# Exploring side-chain swaps in a nanobody against Spore-associated protein A

Target, Spore-associated protein A from Xanthomonas: MLFGLFGLAHAGAARADGCGGNLIDQKPVSIAGERVGELQLYYNSGNGKNCAVFAHLGSTRGKPLVTSVEVYVCKPNRTNCGVWQWDPWWDRDDGTYAYQAGPVRIDGRDKCVQAMGYLDYKGQTGVAVSGVHCR

Starting nanobody: EVQLVESGGGQVETGGSLRLSCQASGSTSDIRFMAWFRQRPGKEREFVATIKSEDGVATYGSSVKGRFTISRDNAKSTVYLQMNSLKPEDTAVYYCYANSLRSFSWGQGTQVTVSS

Modelled complex:
């Protein structure tokens, strides 16, 4: 159960917040030959955080669609970037959104980080995964 | 949490076929979709295929569409990747991925090597 907060956005509402810092990875997603979304991963040297969004592109902008983004810390010595979902090493935003999922944030100082995102459109699921980015 | 074990990798000649398996265990009823990714030598991990748990609809990356088929056996909690007409550029470590309501998991990967 998600706690309600003052100013709680409605399901499907666009999120206006972006990531701070510099873009360090960018992975587009295509469905039916159209680029319809993009995973973006940022690093902010001022606060040491990685931040990720999954943005709608083209025909999907303004359409409430199932959209997800997650960012996580990779375990050392793992080629597949293992994840623990129940501690501060992981953040995810799932919902029905018109413009983007996220931002999601994680401490990236002295860590390897990866992000993943997806959207459902025209009955298909378009999935992107970032590279592994280490600091 | 969901644990994933890939199998079926190996060496095959150009034009050959392989079938990869990914068996899921643990909290498998919460899986929303499973996917295959691959990492070619010197490249970043790239999308290969997805299959949705709800309706079995598959989505393919453009470099494999028409040659690879993702399928599932729900009774075994297993997803397959049938790889036909293999090319040297299909040489990669292939990773299974599962997305669940409350978690996600990557497998450890299985090596596919396509020789000339």
């Amino acid at each position: 159960m998600l706690f309600g907060l003052f100013g709680l956005a409605h399901a499907g509402a666009a999120r206006a917040d972006g990531c701070g810092g510099n873009l360090i990875d960018q992975k587009p997603v295509s469905i039916a030959g159209e680029r319809v979304g993009e995973l973006q991963l940022y690093y902010n040297s001022g606060n040491g955080k990685n931040c990720a969004v999954f943005a709608h592109l083209g025909s999907t902008r303004g359409k409430p669609l199932v959209t997800s983004v997650e960012v996580y810390v990779c375990k050392p010595n793992r080629t597949n970037c293992g994840v623990w979902q129940w501690d501060p090493w992981w953040d995810r935003d799932d919902g029905t959104y018109a413009y983007q999922a996220g931002p999601v944030r994680i401490d990236g100082r002295d860590k390897c980080v990866q992000a993943m995102g997806y959207l459902d459109y025209k009955g298909q699921t378009g999935v992107a995964v970032s590279g592994v980015h280490c600091r | 949490e969901v644990q994933l074990v890939e199998s079926g990798g190996g060496q095959v000649e150009t034009g050959g076929s392989l079938r990869l398996s990914c068996q899921a265990s643990g909290s498998t009823s919460d899986i929303r979709f499973m996917a295959w990714f691959r990492q070619r030598p010197g490249k970043e991990r790239e999308f290969v295929a997805t299959i949705k748990s709800e309706d079995g609809v598959a989505t393919y990356g453009s470099s494999v569409k028409g040659r690879f088929t993702i399928s599932r056996d729900n009774a075994k909690s297993t997803v397959y990747l049938q790889m036909n007409s293999l090319k040297p550029e299909d040489t990669a470590v292939y990773y299974c991925y599962a997305n669940s309501l409350r978690s996600f998991s990557w497998g450890q990967g299985t090596q596919v090597t396509v020789s000339s």

Numbering runs sequentially along each chain rather than following an antibody scheme. The site lies mostly on target strands, where hydrophobic Met116, Val127 and Val129 accompany aromatic Tyr72, Trp90 and Tyr118 and charged Glu70, Arg92, Asp94 and Asp120. The nanobody meets them with its framework and all three CDR loops.

All structures and outcomes here are computed, with nothing measured in a lab. Each variant is built on, and compared with, the best design so far, called the parent.

## T50R and F104W

The swaps under evaluation are T50R and F104W, and the variant is predicted to bind far more loosely than the parent. In CDR2, Thr50 rests against target Val127, whereas arginine reaches target Asp120 and Thr125. In CDR3, tryptophan keeps Phe104's aromatic partners but trades target Glu70 for Val83, and binder Ser103 and Trp106 lose hydrogen bonds. The extra bulk may disturb the fit, though neither swap is isolated.

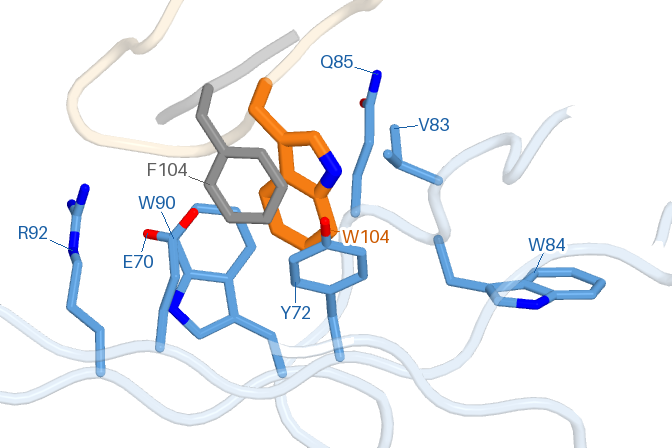
F104W near target Glu70, Tyr72, Val83 and Trp90, with the old side chain gray, the new one orange and target residues blue. Here and below, any dashes link polar atoms that lie close in one sampled model; only those that persist from model to model count as bonds in the text.

## R32K and S100L

Carrying R32K and S100L, the nanobody outperforms the parent in predicted binding. Lys32 in CDR1 preserves arginine's salt bridge to target Asp94 and hydrogen bond to target Tyr118. Leu100 in CDR3, like serine, bonds to target Arg92 through its backbone. Binder Thr59 gains packing against target Gln124 and Thr125, but the contacts do not reveal which swap helps. Both are carried forward.

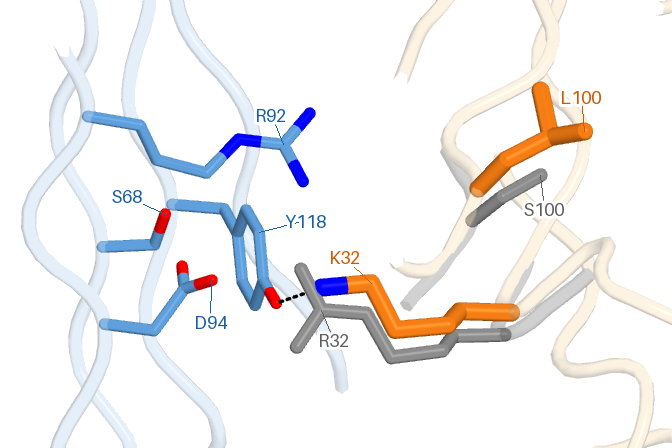
R32K and S100L with target Arg92, Asp94 and Tyr118.

## L101D

The model says L101D leaves the interface about as strong. Leucine and aspartate both make a backbone hydrogen bond to target Arg92, and the new charge forms no salt bridge. The parent keeps Leu101.

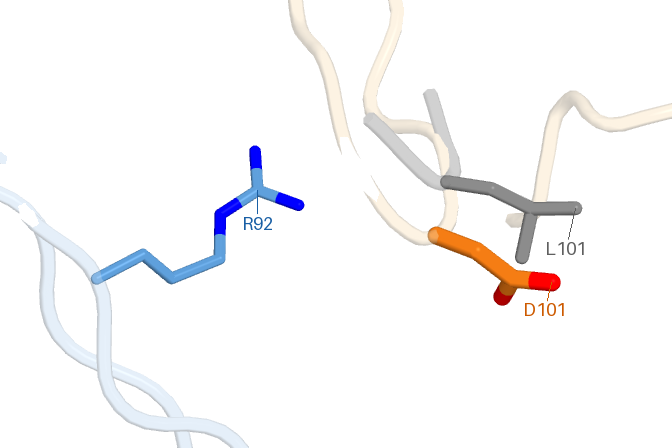
L101D beside target Arg92.

## F33Y and F104I

F33Y and F104I together give a much looser predicted binder. Phe33 in CDR1 lies against target Tyr118, Thr125 and Val127, while tyrosine retains only Tyr118. Ile104 keeps target Tyr72 but exchanges Glu70 for Val83 and a backbone bond to Gln85. Either change in packing could be responsible.

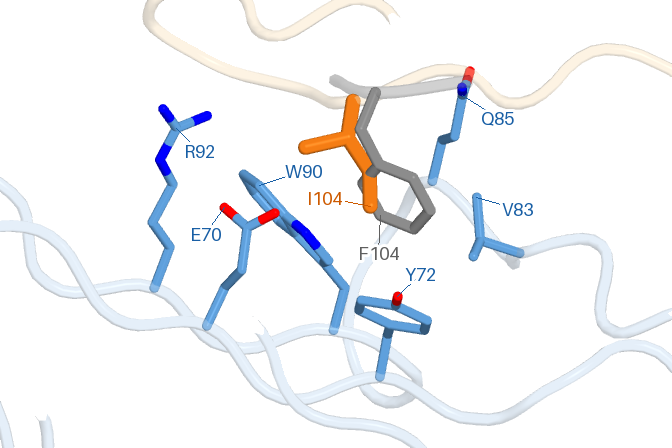
F104I among target Glu70, Tyr72, Val83 and Gln85.

## F33I and Y97V

The variant with F33I and Y97V falls far short of the parent in modelled binding. Ile33 holds target Tyr118 but loses Thr125 and Val127. In CDR3, valine gives up Tyr97's contact with target Met116, and the nanobody shifts position. The smaller side chains probably leave this surface poorly covered.

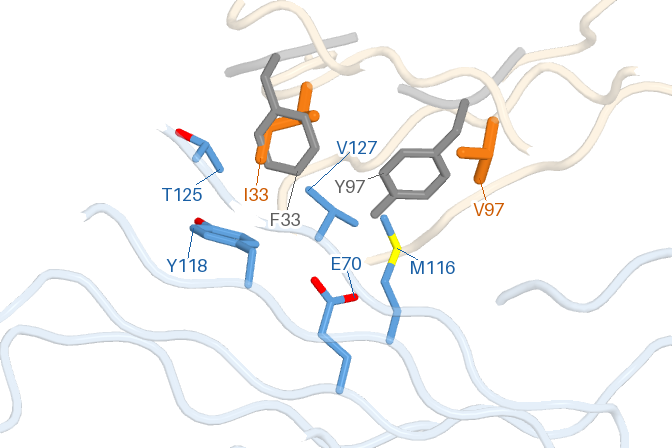
F33I and Y97V with target Met116, Tyr118, Thr125 and Val127.

## K32W and F104V

According to the model, K32W with F104V greatly weakens the interface. Trp32 replaces lysine's salt bridge and hydrogen bond with packing against target Val66, Tyr118 and Asp120. Val104 only grazes target Glu70 and Tyr72, where phenylalanine sits closely. The binding orientation changes, and binder Glu44 loses its salt bridge to target Lys27.

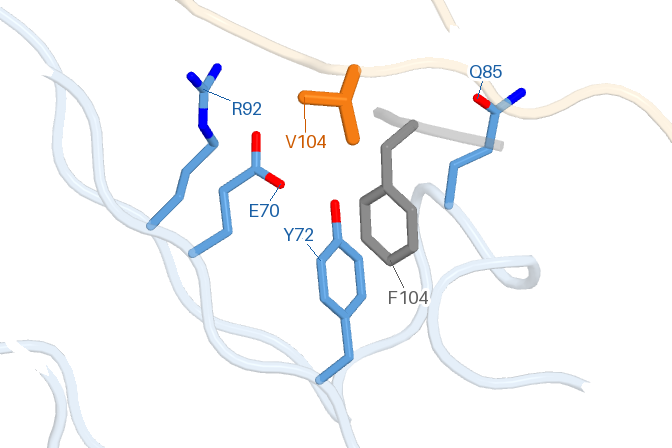
F104V near target Glu70, Tyr72 and Arg92.

## K32E and L101W

Here the swaps are K32E and L101W, and binding is expected to be far looser. Glu32 loses lysine's bonds to target Asp94 and Tyr118, plausibly because the two acidic side chains repel. Trp101 also loses the backbone bond to target Arg92, so the charge reversal cannot be singled out.

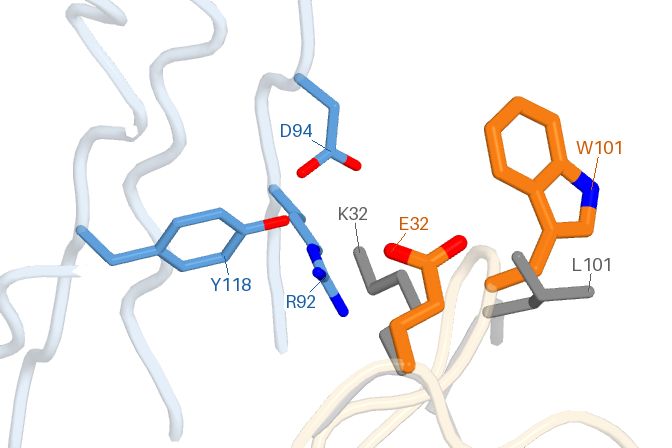
K32E and L101W with target Arg92, Asp94 and Tyr118.

## M34V

With M34V, the nanobody surpasses the parent in computed binding. Neither methionine nor valine at this CDR1 position makes lasting contact with the target, so contacts do not explain the gain. An indirect effect on neighbouring binder Phe33 is one possibility. Val34 joins Lys32 and Leu100 in the new parent.

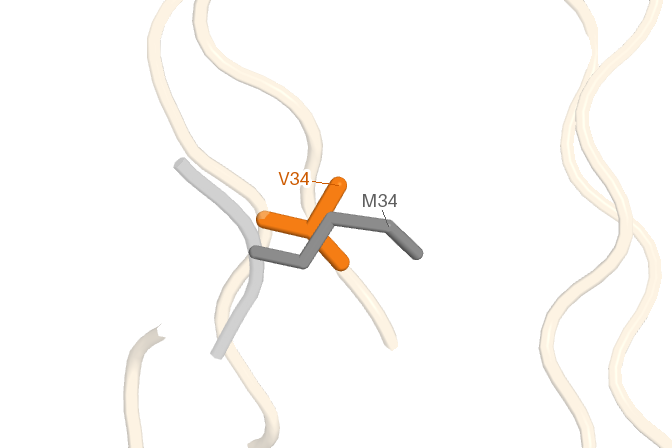
M34V, with no target residue close enough to draw.

## L101R

The model finds that L101R leaves binding essentially unchanged. Arginine keeps leucine's backbone bond to target Arg92. Since both charges are tolerated here, the backbone seems to do the work. The swap is not kept.

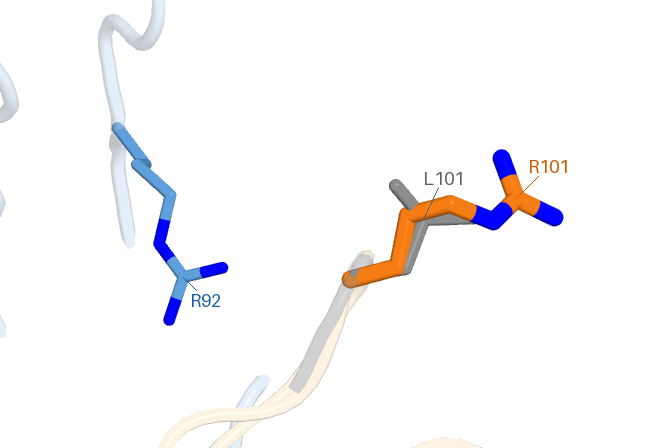
L101R beside target Arg92.

## F33I

Evaluated alone, F33I yields a looser predicted binder than the parent. Isoleucine again keeps target Tyr118 while losing Thr125 and Val127, and binder Ala58 loses its backbone bond to target Gln124. A compact, branched side chain apparently cannot span what a flat ring covers.

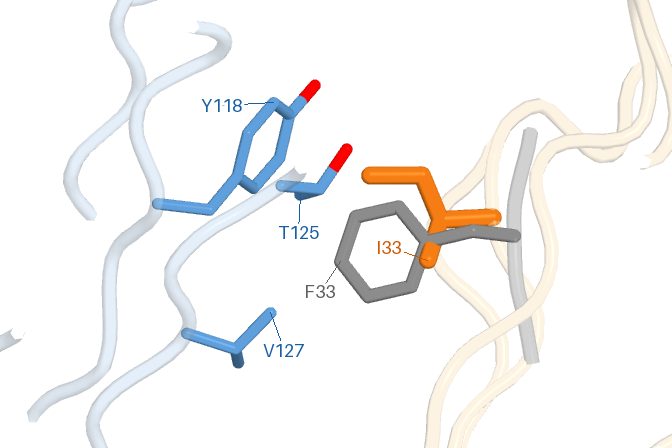
F33I with target Tyr118, Thr125 and Val127.

## K52H and N99L

The nanobody bearing K52H and N99L trails the parent by a wide margin in predicted binding. Lys52 in CDR2 and Asn99 in CDR3 only brush the target, whereas histidine bonds to target Thr125 and leucine leans on target Tyr118. However, binder Ala58 and Trp106 lose contacts with target Gln124 and Val129, respectively. The local gains may come at the expense of the wider fit.

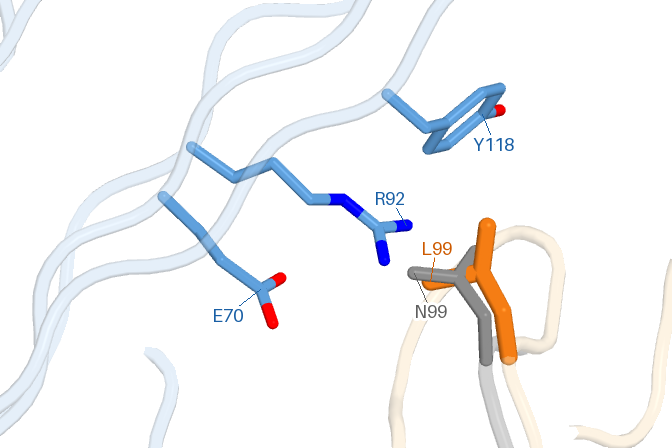
N99L near target Glu70, Arg92 and Tyr118.

## Y97K and R102P

In the model, Y97K and R102P sharply weaken the interface. Lysine loses both Tyr97's hydrogen bond to target Glu70 and its packing on target Met116. Proline removes Arg102's glancing contact with target Trp90 and Arg92, and the nanobody moves on the site. Either the missing ring or a constrained CDR3 backbone could contribute.

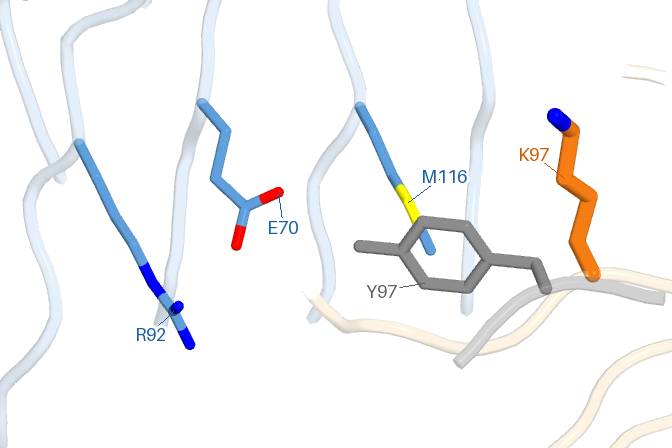
Y97K with target Glu70, Arg92 and Met116.

## Y97W

The swap examined is Y97W, and the variant is computed to bind far more loosely. Tryptophan still meets target Met116 but lacks tyrosine's hydrogen bond to target Glu70, and binder Phe104 comes away from target Trp90. Being aromatic appears insufficient here: tyrosine's hydroxyl, its size or both probably matter.

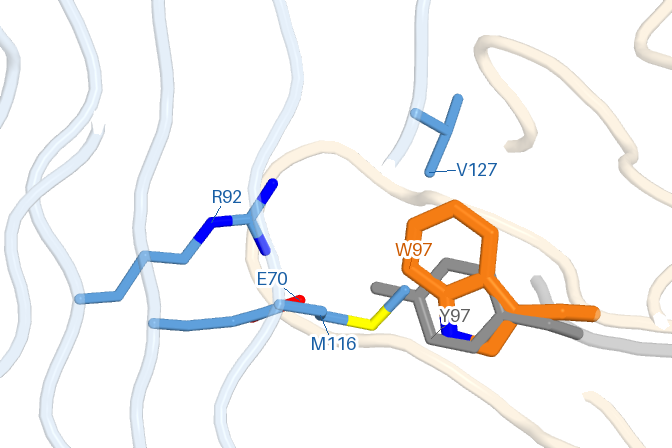
Y97W near target Glu70, Met116 and Val127.

## N99R and F104N

This variant, with N99R and F104N, greatly underperforms the parent in modelled binding. Unlike asparagine, Arg99 forms salt bridges with target Glu70 and Asp94, though it also approaches positively charged target Arg92. Asn104 replaces phenylalanine's broad packing with a hydrogen bond to target Glu70, which loses its bond to binder Tyr97. The new polar contacts seem unable to offset these costs.

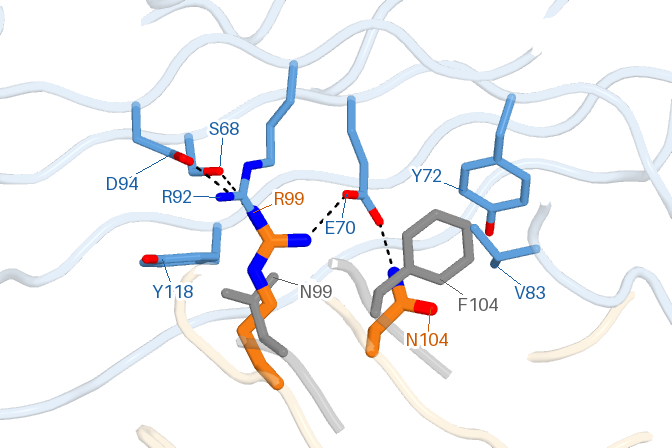
N99R and F104N among target Glu70, Tyr72, Arg92 and Asp94.

## F104P

The model says F104P severely weakens the interface. Phe104 nestles against target Glu70, Tyr72, Val83 and Trp90, while proline reaches only Trp90. Binder Ser103 also loses its backbone bond to target Arg92, suggesting that proline alters the loop as well as removing the aromatic ring.

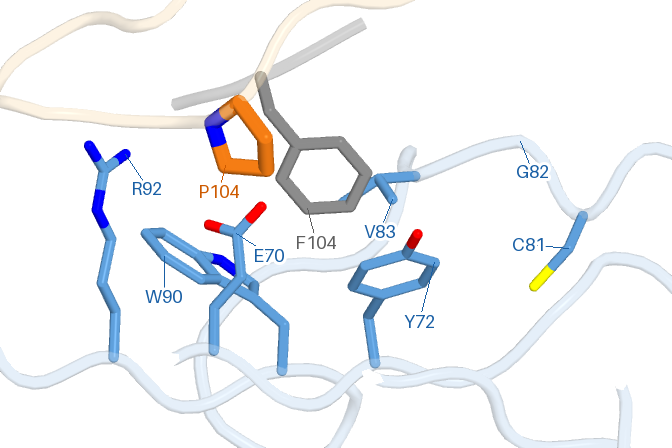
F104P with target Glu70, Tyr72, Val83 and Trp90.

## S105M

Testing S105M gives a binder predicted to be about as tight as the parent. Ser105 in CDR3 has no consistent target partner, and methionine merely skims target Gln85, probably burying too little surface to matter. Serine stays.

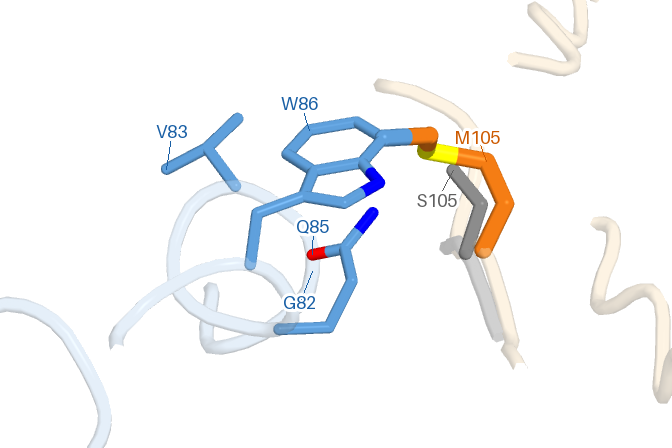
S105M near target Val83, Gln85 and Trp86.

## F33W

Carrying F33W, the nanobody roughly matches the parent in predicted binding. Tryptophan keeps target Tyr118 and Val127 but loses Thr125, while binder Thr50 switches from target Val127 to Thr125. The larger ring appears to be accommodated without benefit, so Phe33 stays.

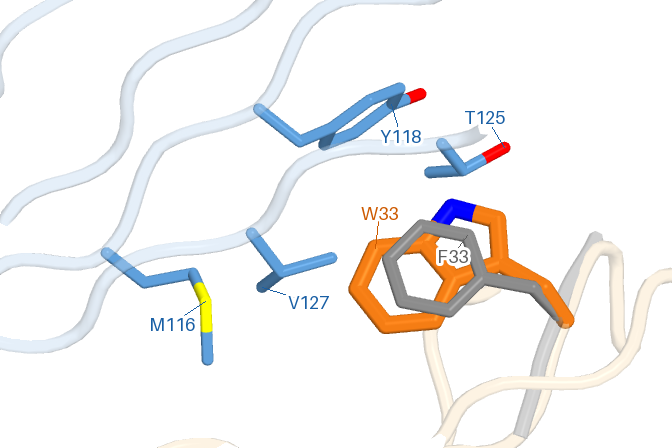
F33W with target Tyr118, Thr125 and Val127.

## The resulting design: R32K, M34V and S100L

The best design carries R32K, M34V and S100L. It is predicted to bind better than the starting nanobody, and its interface is modelled with confidence.

Final sequence: EVQLVESGGGQVETGGSLRLSCQASGSTSDIKFVAWFRQRPGKEREFVATIKSEDGVATYGSSVKGRFTISRDNAKSTVYLQMNSLKPEDTAVYYCYANLLRSFSWGQGTQVTVSS

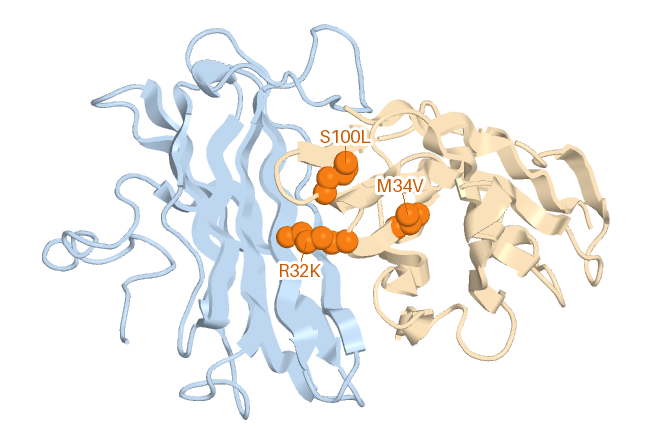
The final complex, with the target pale blue, the binder pale orange and side chains that differ from the start as orange spheres.

## What this target wants from a binder

The predictions favor aromatic side chains at three binder positions. Position 33 suits phenylalanine or tryptophan, spanning target Tyr118 and Val127. Position 97 suits tyrosine, linking target Glu70 and Met116. Position 104 suits phenylalanine against target Tyr72 and Trp90: every variant replacing it fares far worse, although only proline is tested alone. Binder framework residues Phe37, Phe47 and Trp106, never swapped, add cover over the hydrophobic patch.

The predictions also favor a positive residue at binder position 32, facing target Asp94, with Lys32 and Leu100 preferred as a pair, and valine at position 34. Binder position 101 accepts either charge, and 105 accepts methionine. Avoid shrinking the key rings, enlarging Tyr97, or adding salt bridges at the cost of established packing.